Nanobody side chains at a helix-and-loop site on acyl-CoA thioester hydrolase

This site on acyl-CoA thioester hydrolase posed a mixed chemical problem. Its helices and loops presented charged and polar groups alongside proline, leucine and tyrosine, so a binder had to cover nonpolar surface while leaving polar groups with water or a new partner. All structures and binding outcomes here were computed, with none measured.

Target sequence: MTVIYHTPLSPDQQRAAGMPTPQPLAMADQVRFSDLDTNNHVNNTVYFEWFERLRIRYTQSLVERGLIDSPGPRVVIRSGSIRYLQEMLEREDYIVTCRCTSFRNTSYALAQEVWVGRELRATFECILVLLERDGSGRYPLPDRLKQYFEQTENARPEG

Starting nanobody (VHH): EVQLVESGGGLVQAGGSLRLSCAASGFTFEFYFMGWYRQAPGKQRVVVASIAGNGSTKYANSVKGRFTISRDNAKNTVYLQMNSLKPEDTAVYYCARSYDLELRSVDSWGQGTQVTVSS

This is the structural model for those sequences.
Amino acid sequence: MTVIYHTPLSPDQQRAAGMPTPQPLAMADQVRFSDLDTNNHVNNTVYFEWFERLRIRYTQSLVERGLIDSPGPRVVIRSGSIRYLQEMLEREDYIVTCRCTSFRNTSYALAQEVWVGRELRATFECILVLLERDGSGRYPLPDRLKQYFEQTENARPEG
Amino acid sequence: EVQLVESGGGLVQAGGSLRLSCAASGFTFEFYFMGWYRQAPGKQRVVVASIAGNGSTKYANSVKGRFTISRDNAKNTVYLQMNSLKPEDTAVYYCARSYDLELRSVDSWGQGTQVTVSS
């Protein structure tokens, strides 16, 4: 097994692992015994933990790229929809992905997926919003961030 | 078309200095992590230094305090200032573009520039 855990995968590494289309952020891990329910399948709530860990890394990457200030706005989930397409088992190697699909003045949409080889096992589509730290309201996406989403992640501006 | 073009290599006496440059084109430079790898004869390519879009840096232990990585986003150029050079720094130095600061997800490389440090 040549999978590298807990670090971003290059496009070539993603293709070698079976991903049909390389994603802007993808990281590998393995299903743990503690992830399983009493039927020996991954508990449906565990997927949210996997998605959240990757979103934390995704946001850190935006800060490292200079696209969001730190300290800066709060990034929060406004809504999300998960689909469970196929169960996952102990010790399966999986890849979790994250891509911005669209953005507005104060919000952006992320598509996250879980893959085992060539099989899509789950999806999570969510809306994130930027908020002022003092609670005064929404925080506009910096122009640099909008440009990055559109140019680098091929996200659609929505108006 | 992503292009990374290194320059500034050459022959230098031990204790001397060199400054490598890497001119980048074909992508929005400021959005990416950049860095330098080196490959000594008969050895595998290893990381030297890296820099994020926000200026954060990392260095291999063997070069800390002697090498400084920097970038000029207006000129789409990344630099490696190499001071107090040692014969063991002799290698081909490669500019790299990556999706991470640790340079574990490099997707583009330059052609390399030779650095030779004589005693």

Residues are numbered sequentially along each chain, without an antibody numbering scheme. In the starting nanobody's first binding loop, CDR1, T28 hydrogen-bonded to target Q151, while F31 and F33 supplied aromatic packing. CDR2 met target V63 and E64, and CDR3 lay along target T7 to P11. Every replacement was made in the parent, meaning the best nanobody so far.

The first design combined L103M with R104G and was predicted to bind more tightly. Neither leucine nor methionine at 103 kept a steady contact. R104 had rested against target T7, whereas glycine only grazed P8, L9, S10 and Q13. Shedding a long, charged side chain may have let the loop settle, but neither replacement was tested alone. This design became the parent.

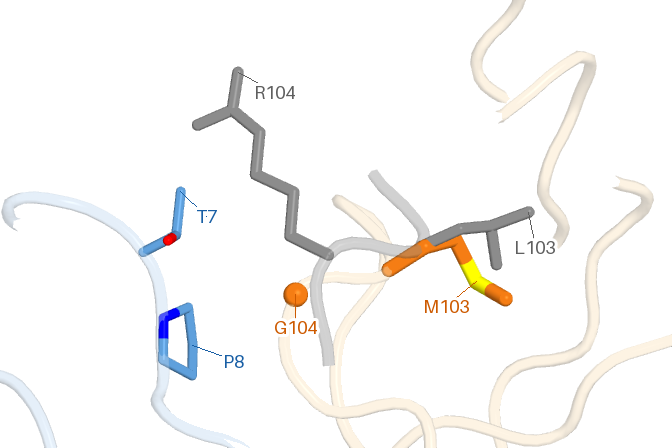
R104G and L103M near target T7 and P8, with old side chains gray, new ones orange and target residues blue. These views use one predicted model apiece and draw its polar contacts as dashes; the text counts only contacts that most of the models share.

F31I with G104K weakened predicted binding. Isoleucine kept the backbone hydrogen bond to target R65 and touched R65 and Y148, but lost the ring's contacts with L67 and Q147. Lysine reached target T7, to which binder D100 gained a hydrogen bond. Either the lost aromatic surface or the return of a long cation could have been responsible.

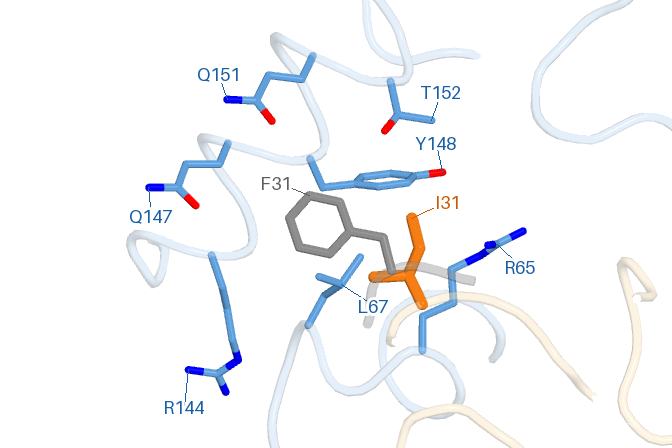
F31I among target R65, L67, Q147 and Y148.

With G53T and N54G, the nanobody was predicted to bind far more weakly, and it had no reliable placement. Both original residues had formed backbone-to-backbone hydrogen bonds with target E64, and the N54 side chain had bonded to the backbone of target V63. Glycine removed that side chain, while branched threonine may have distorted the loop.

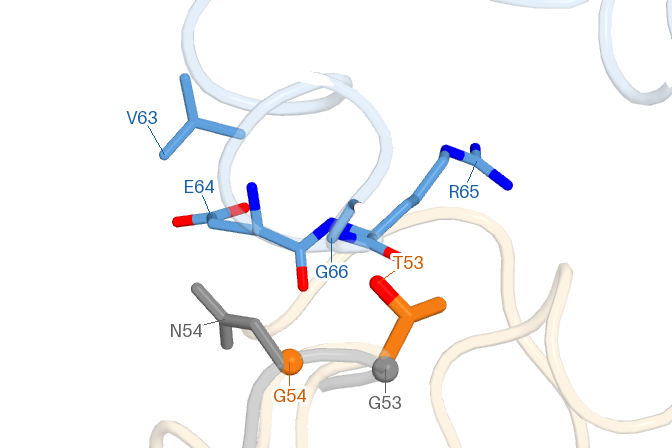
G53T and N54G overlaid on the parent's pose, beside target V63 to G66.

G53E and Y99E also gave much weaker predicted binding, with no dependable pose. In the parent, G53 bonded to target E64, and the Y99 backbone to target R65. A carboxylate near target E64 could have been repelled, and position 99 lost its aromatic ring at the same time.

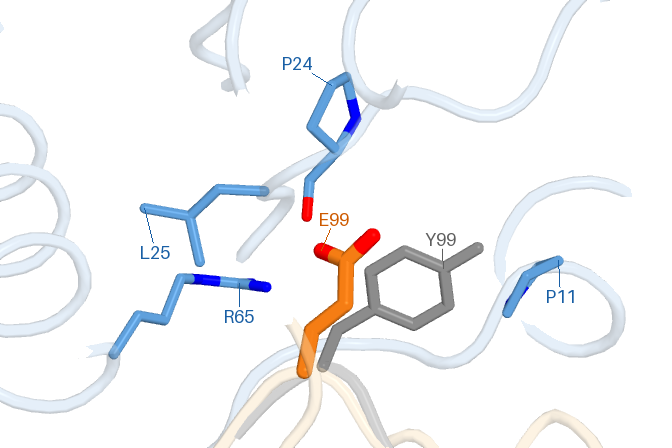
Y99E overlaid on the parent's pose, with target P11, P24, L25 and R65.

E102W alone was predicted to bind more weakly. Glutamate had formed a salt bridge with target R57, whereas tryptophan merely brushed T7 and R57. In this parent, the indole apparently gained too little packing to repay the lost charge pair.

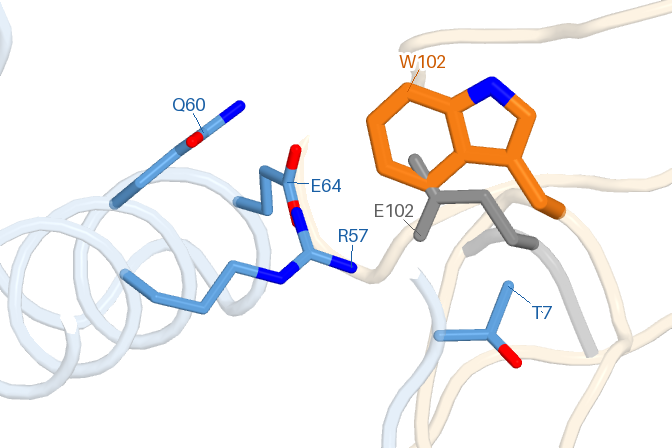
E102W near target T7, R57, Q60 and E64.

Pairing E102Q with S105G left predicted binding about the same. Glutamine gave up the salt bridge to target R57, but binder D100 formed one instead. Glycine used its backbone to replace serine's hydrogen bond to the target P8 backbone. Binder E30 also paired with target R144, and binder Y99 met P8. These gains may have offset the loss, and the parent was kept.

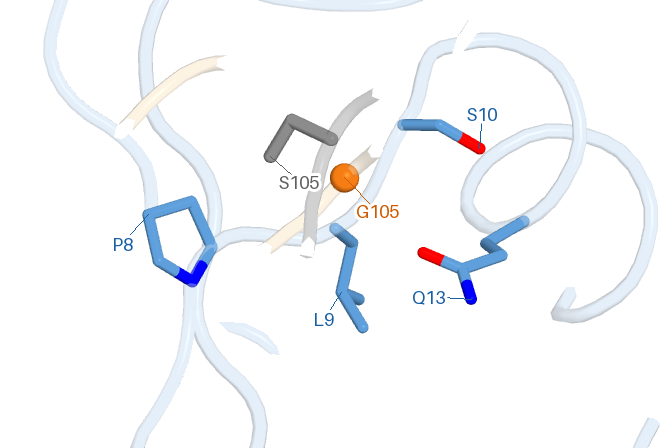
S105G beside target P8, L9, S10 and Q13.

The F31L and N54D design was predicted to bind far more weakly and could not be placed with confidence. Leucine removed the ring that had covered target L67, Q147 and Y148. Aspartate, though shaped like asparagine, lacked its hydrogen-bond donor for the target V63 backbone and would have put negative charge near E64. Either could have been costly.

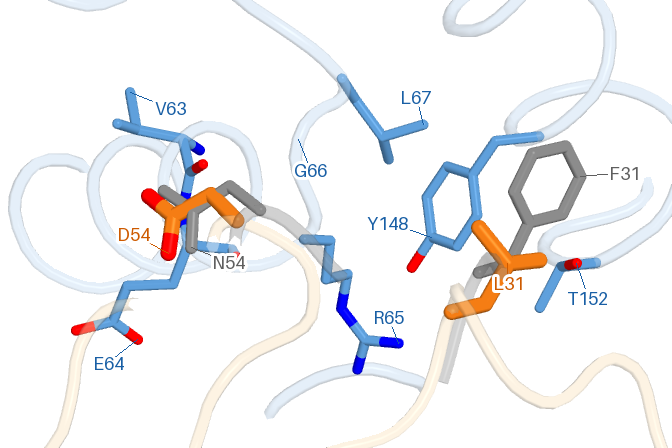
F31L and N54D with target V63 to L67, Y148 and T152.

Predicted binding fell sharply with N54Y and Y99L, leaving the pose uncertain. A bulky phenol was unlikely to reproduce asparagine's close fit against target V63 and E64. Leucine could in principle have kept the backbone bond from 99 to target R65, but its share of the loss was unknown.

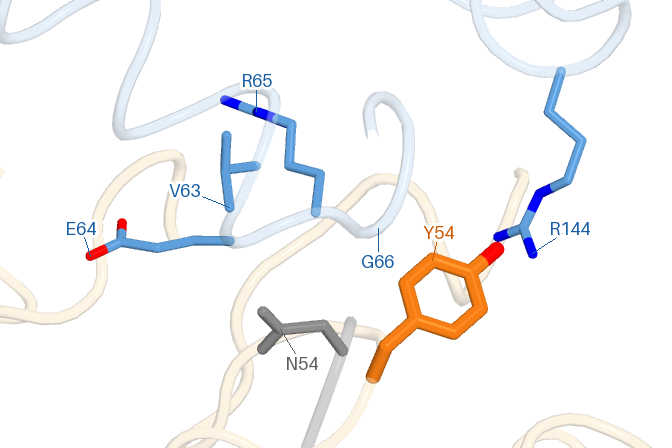
N54Y overlaid on the parent's pose, near target V63 to G66 and R144.

F33R together with G53L was predicted to bind much more weakly. F33 had lain against target E64 and R65, and G53 had bonded to the E64 backbone. No trustworthy pose emerged. Arginine may have been repelled by target R65, or leucine may have crowded the backbone pairing.

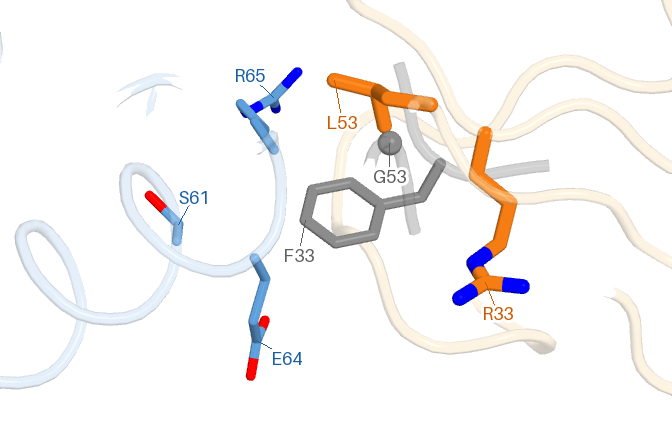
F33R and G53L beside target S61, E64 and R65.

The single replacement A52K made predicted binding far weaker, with no clear placement. Alanine's methyl group had sat against target E64. Although lysine offered the complementary charge, the position probably had too little room for it.

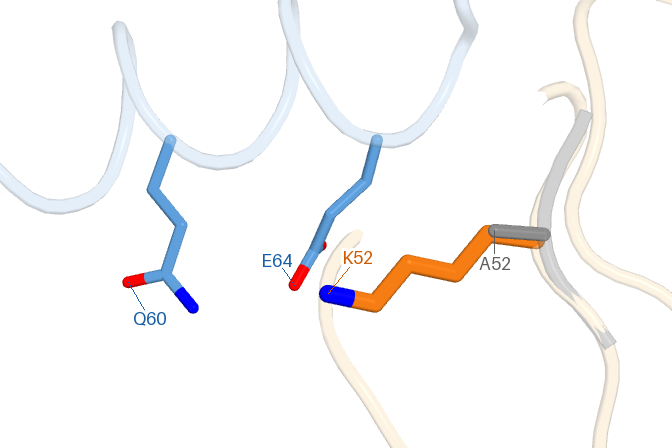
A52K overlaid on the parent's pose, with target Q60 and E64.

G104A was predicted to bind more tightly. Alanine, like glycine, made only glancing contact, now with target T7, P8 and Q13, while binder E30 gained a salt bridge to target R144. The local contacts did not explain the gain, though alanine may have steadied the loop by restricting its backbone. This design became the parent.

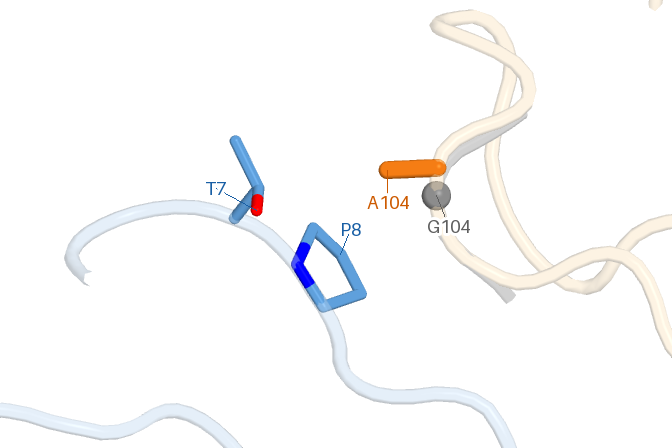
G104A beside target T7 and P8.

Combining G53S with S105P gave far weaker predicted binding and no reliable pose. In this parent, S105 rested against target P8 and S10, and proline's ring may have forced an unsuitable bend there. Even a small serine at 53 might also have disturbed the backbone bond to target E64.

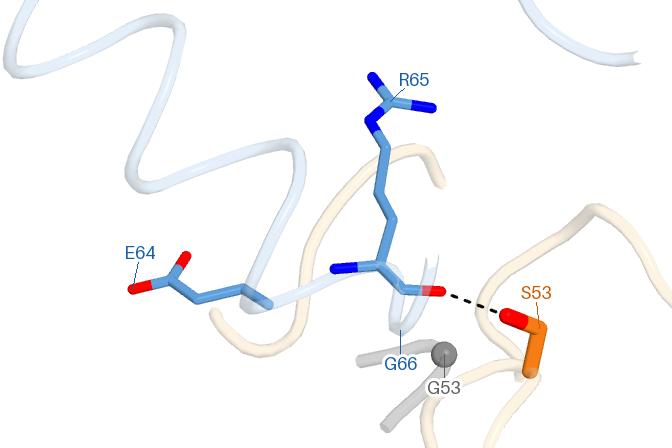
G53S near target E64, R65 and G66.

With Y99W and E102W, the design was predicted to bind more tightly. Y99 had contacted target P11, while the larger W99 lay against P24 and T152 and bonded through its backbone to R65. W102 settled against target R57. Binder Y32 gained contact with target T152, and binder S105 traded its packing for a hydrogen bond to the target L9 backbone.

E102W had been unfavorable earlier, but in this parent E102 had no steady contact, and thus no salt bridge to lose. W99 may also have repositioned the loop, so neither tryptophan could be credited alone. Both were carried into the new parent.

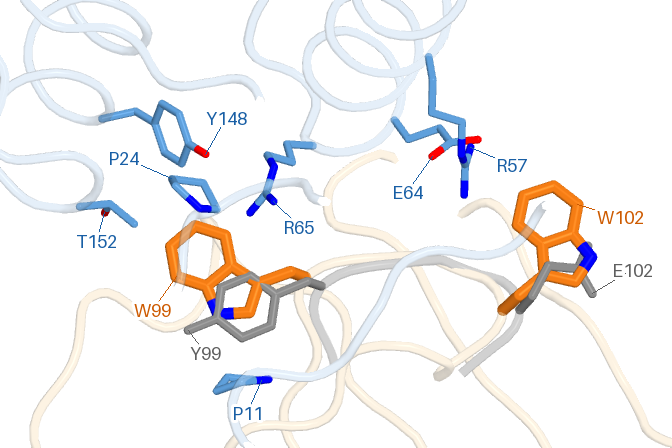
Y99W and E102W with target P11, P24, R57, R65 and T152.

W102L and A104P greatly weakened predicted binding. Leucine scarcely reached target R57, and proline held no steady contact. Binder Y32 lost target T152, and the hydrogen bond from binder S105 moved from target L9 to P8. Binder D100 gained a salt bridge to target R57 but also approached the like-charged E64. These shifts suggested a less favorable arrangement of CDR3.

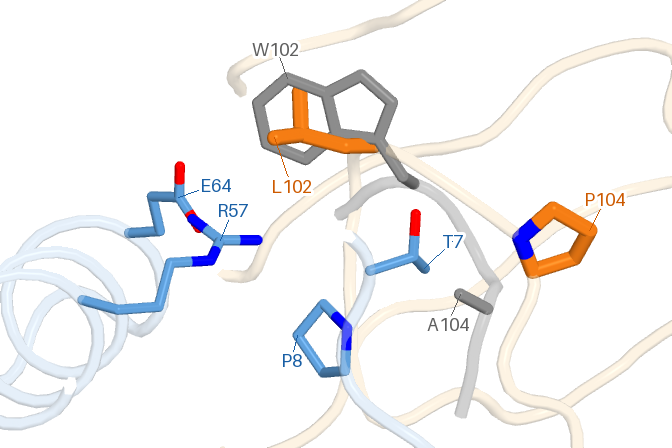
W102L and A104P near target T7, P8, R57 and E64.

The design carrying Y32N and S105L was predicted to bind far more weakly, and its placement was uncertain. Asparagine removed the ring that had met target T152, and leucine removed the hydroxyl that had bonded to the target L9 backbone. Their effects could not be separated.

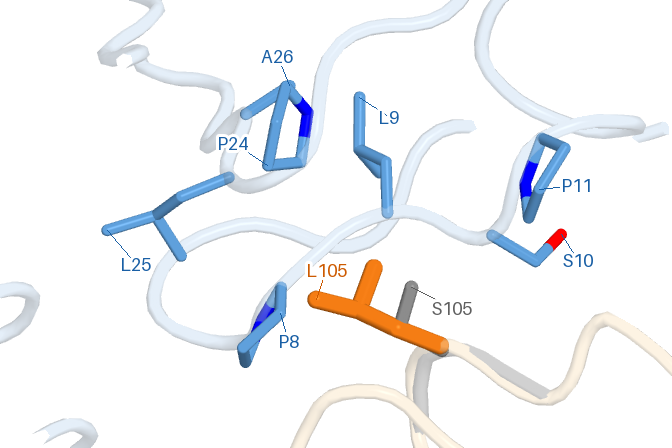
S105L overlaid on the parent's pose, among target P8 to P11 and P24 to A26.

For F33L with G53D, predicted binding was again much weaker, without a dependable pose. Leucine lacked the flat face that F33 had presented to target E64 and R65, while aspartate would have brought bulk and like charge toward E64.

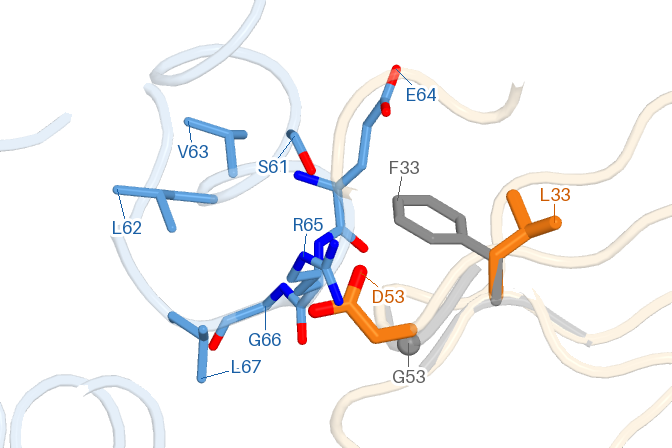
F33L and G53D overlaid on the parent's pose, along target S61 to L67.

G53Y by itself was predicted to bind far more weakly. Tyrosine made contact with target R65, G66 and R144, but the backbone bond from 53 to target E64 disappeared. The added packing apparently could not replace the close approach that glycine allowed.

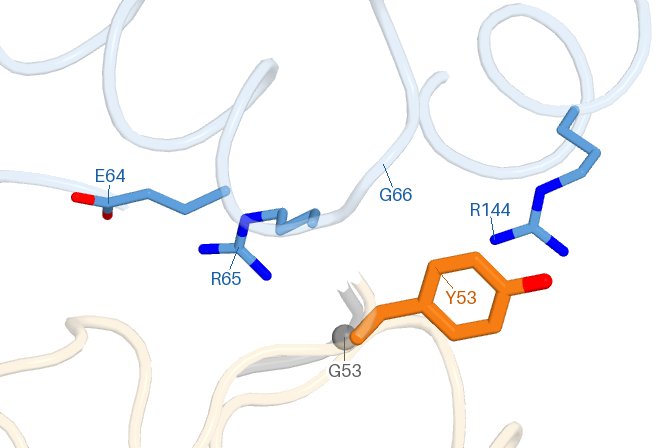
G53Y with target E64, R65, G66 and R144.

The best design carried Y99W, E102W, L103M and R104A, the last reached by way of glycine. It was predicted to bind far more tightly than the starting nanobody, with a confidently modeled interface.

Final sequence: EVQLVESGGGLVQAGGSLRLSCAASGFTFEFYFMGWYRQAPGKQRVVVASIAGNGSTKYANSVKGRFTISRDNAKNTVYLQMNSLKPEDTAVYYCARSWDLWMASVDSWGQGTQVTVSS

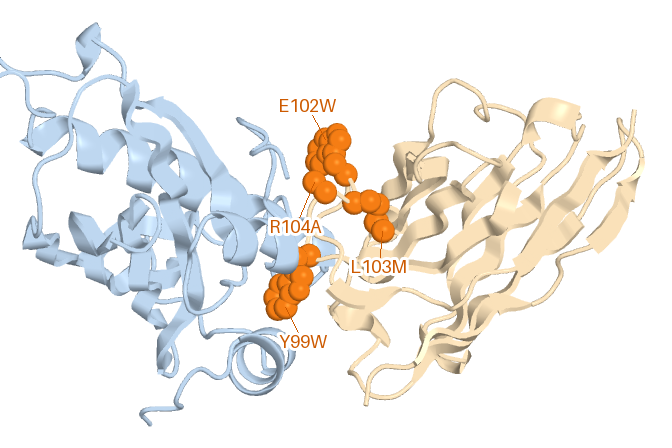
The final complex, with the target pale blue, the binder pale orange and side chains that differ from the start as orange spheres.

The predictions favored a compact CDR2 against target V63 and E64: small A52, glycine at 53 for backbone pairing, and a hydrogen-bonding amide at 54. Single replacements supported the first two, while N54 was changed only in pairs. In CDR1 they favored aromatic F31, Y32 and F33 over target E64, R65, L67, Q147, Y148 and T152, also on paired evidence. Binder T28 and E30 added polar links to target Q151 and R144.

In CDR3, the predictions favored tryptophans together at 99 and 102, the first against target P24 and T152 and the second against R57, with alanine at 104 and a small residue at 105 able to bond to the target backbone. They argued against bulk or charge at binder positions 52 to 54, against giving up a salt bridge without compensation and, less directly, against proline at 104 or 105.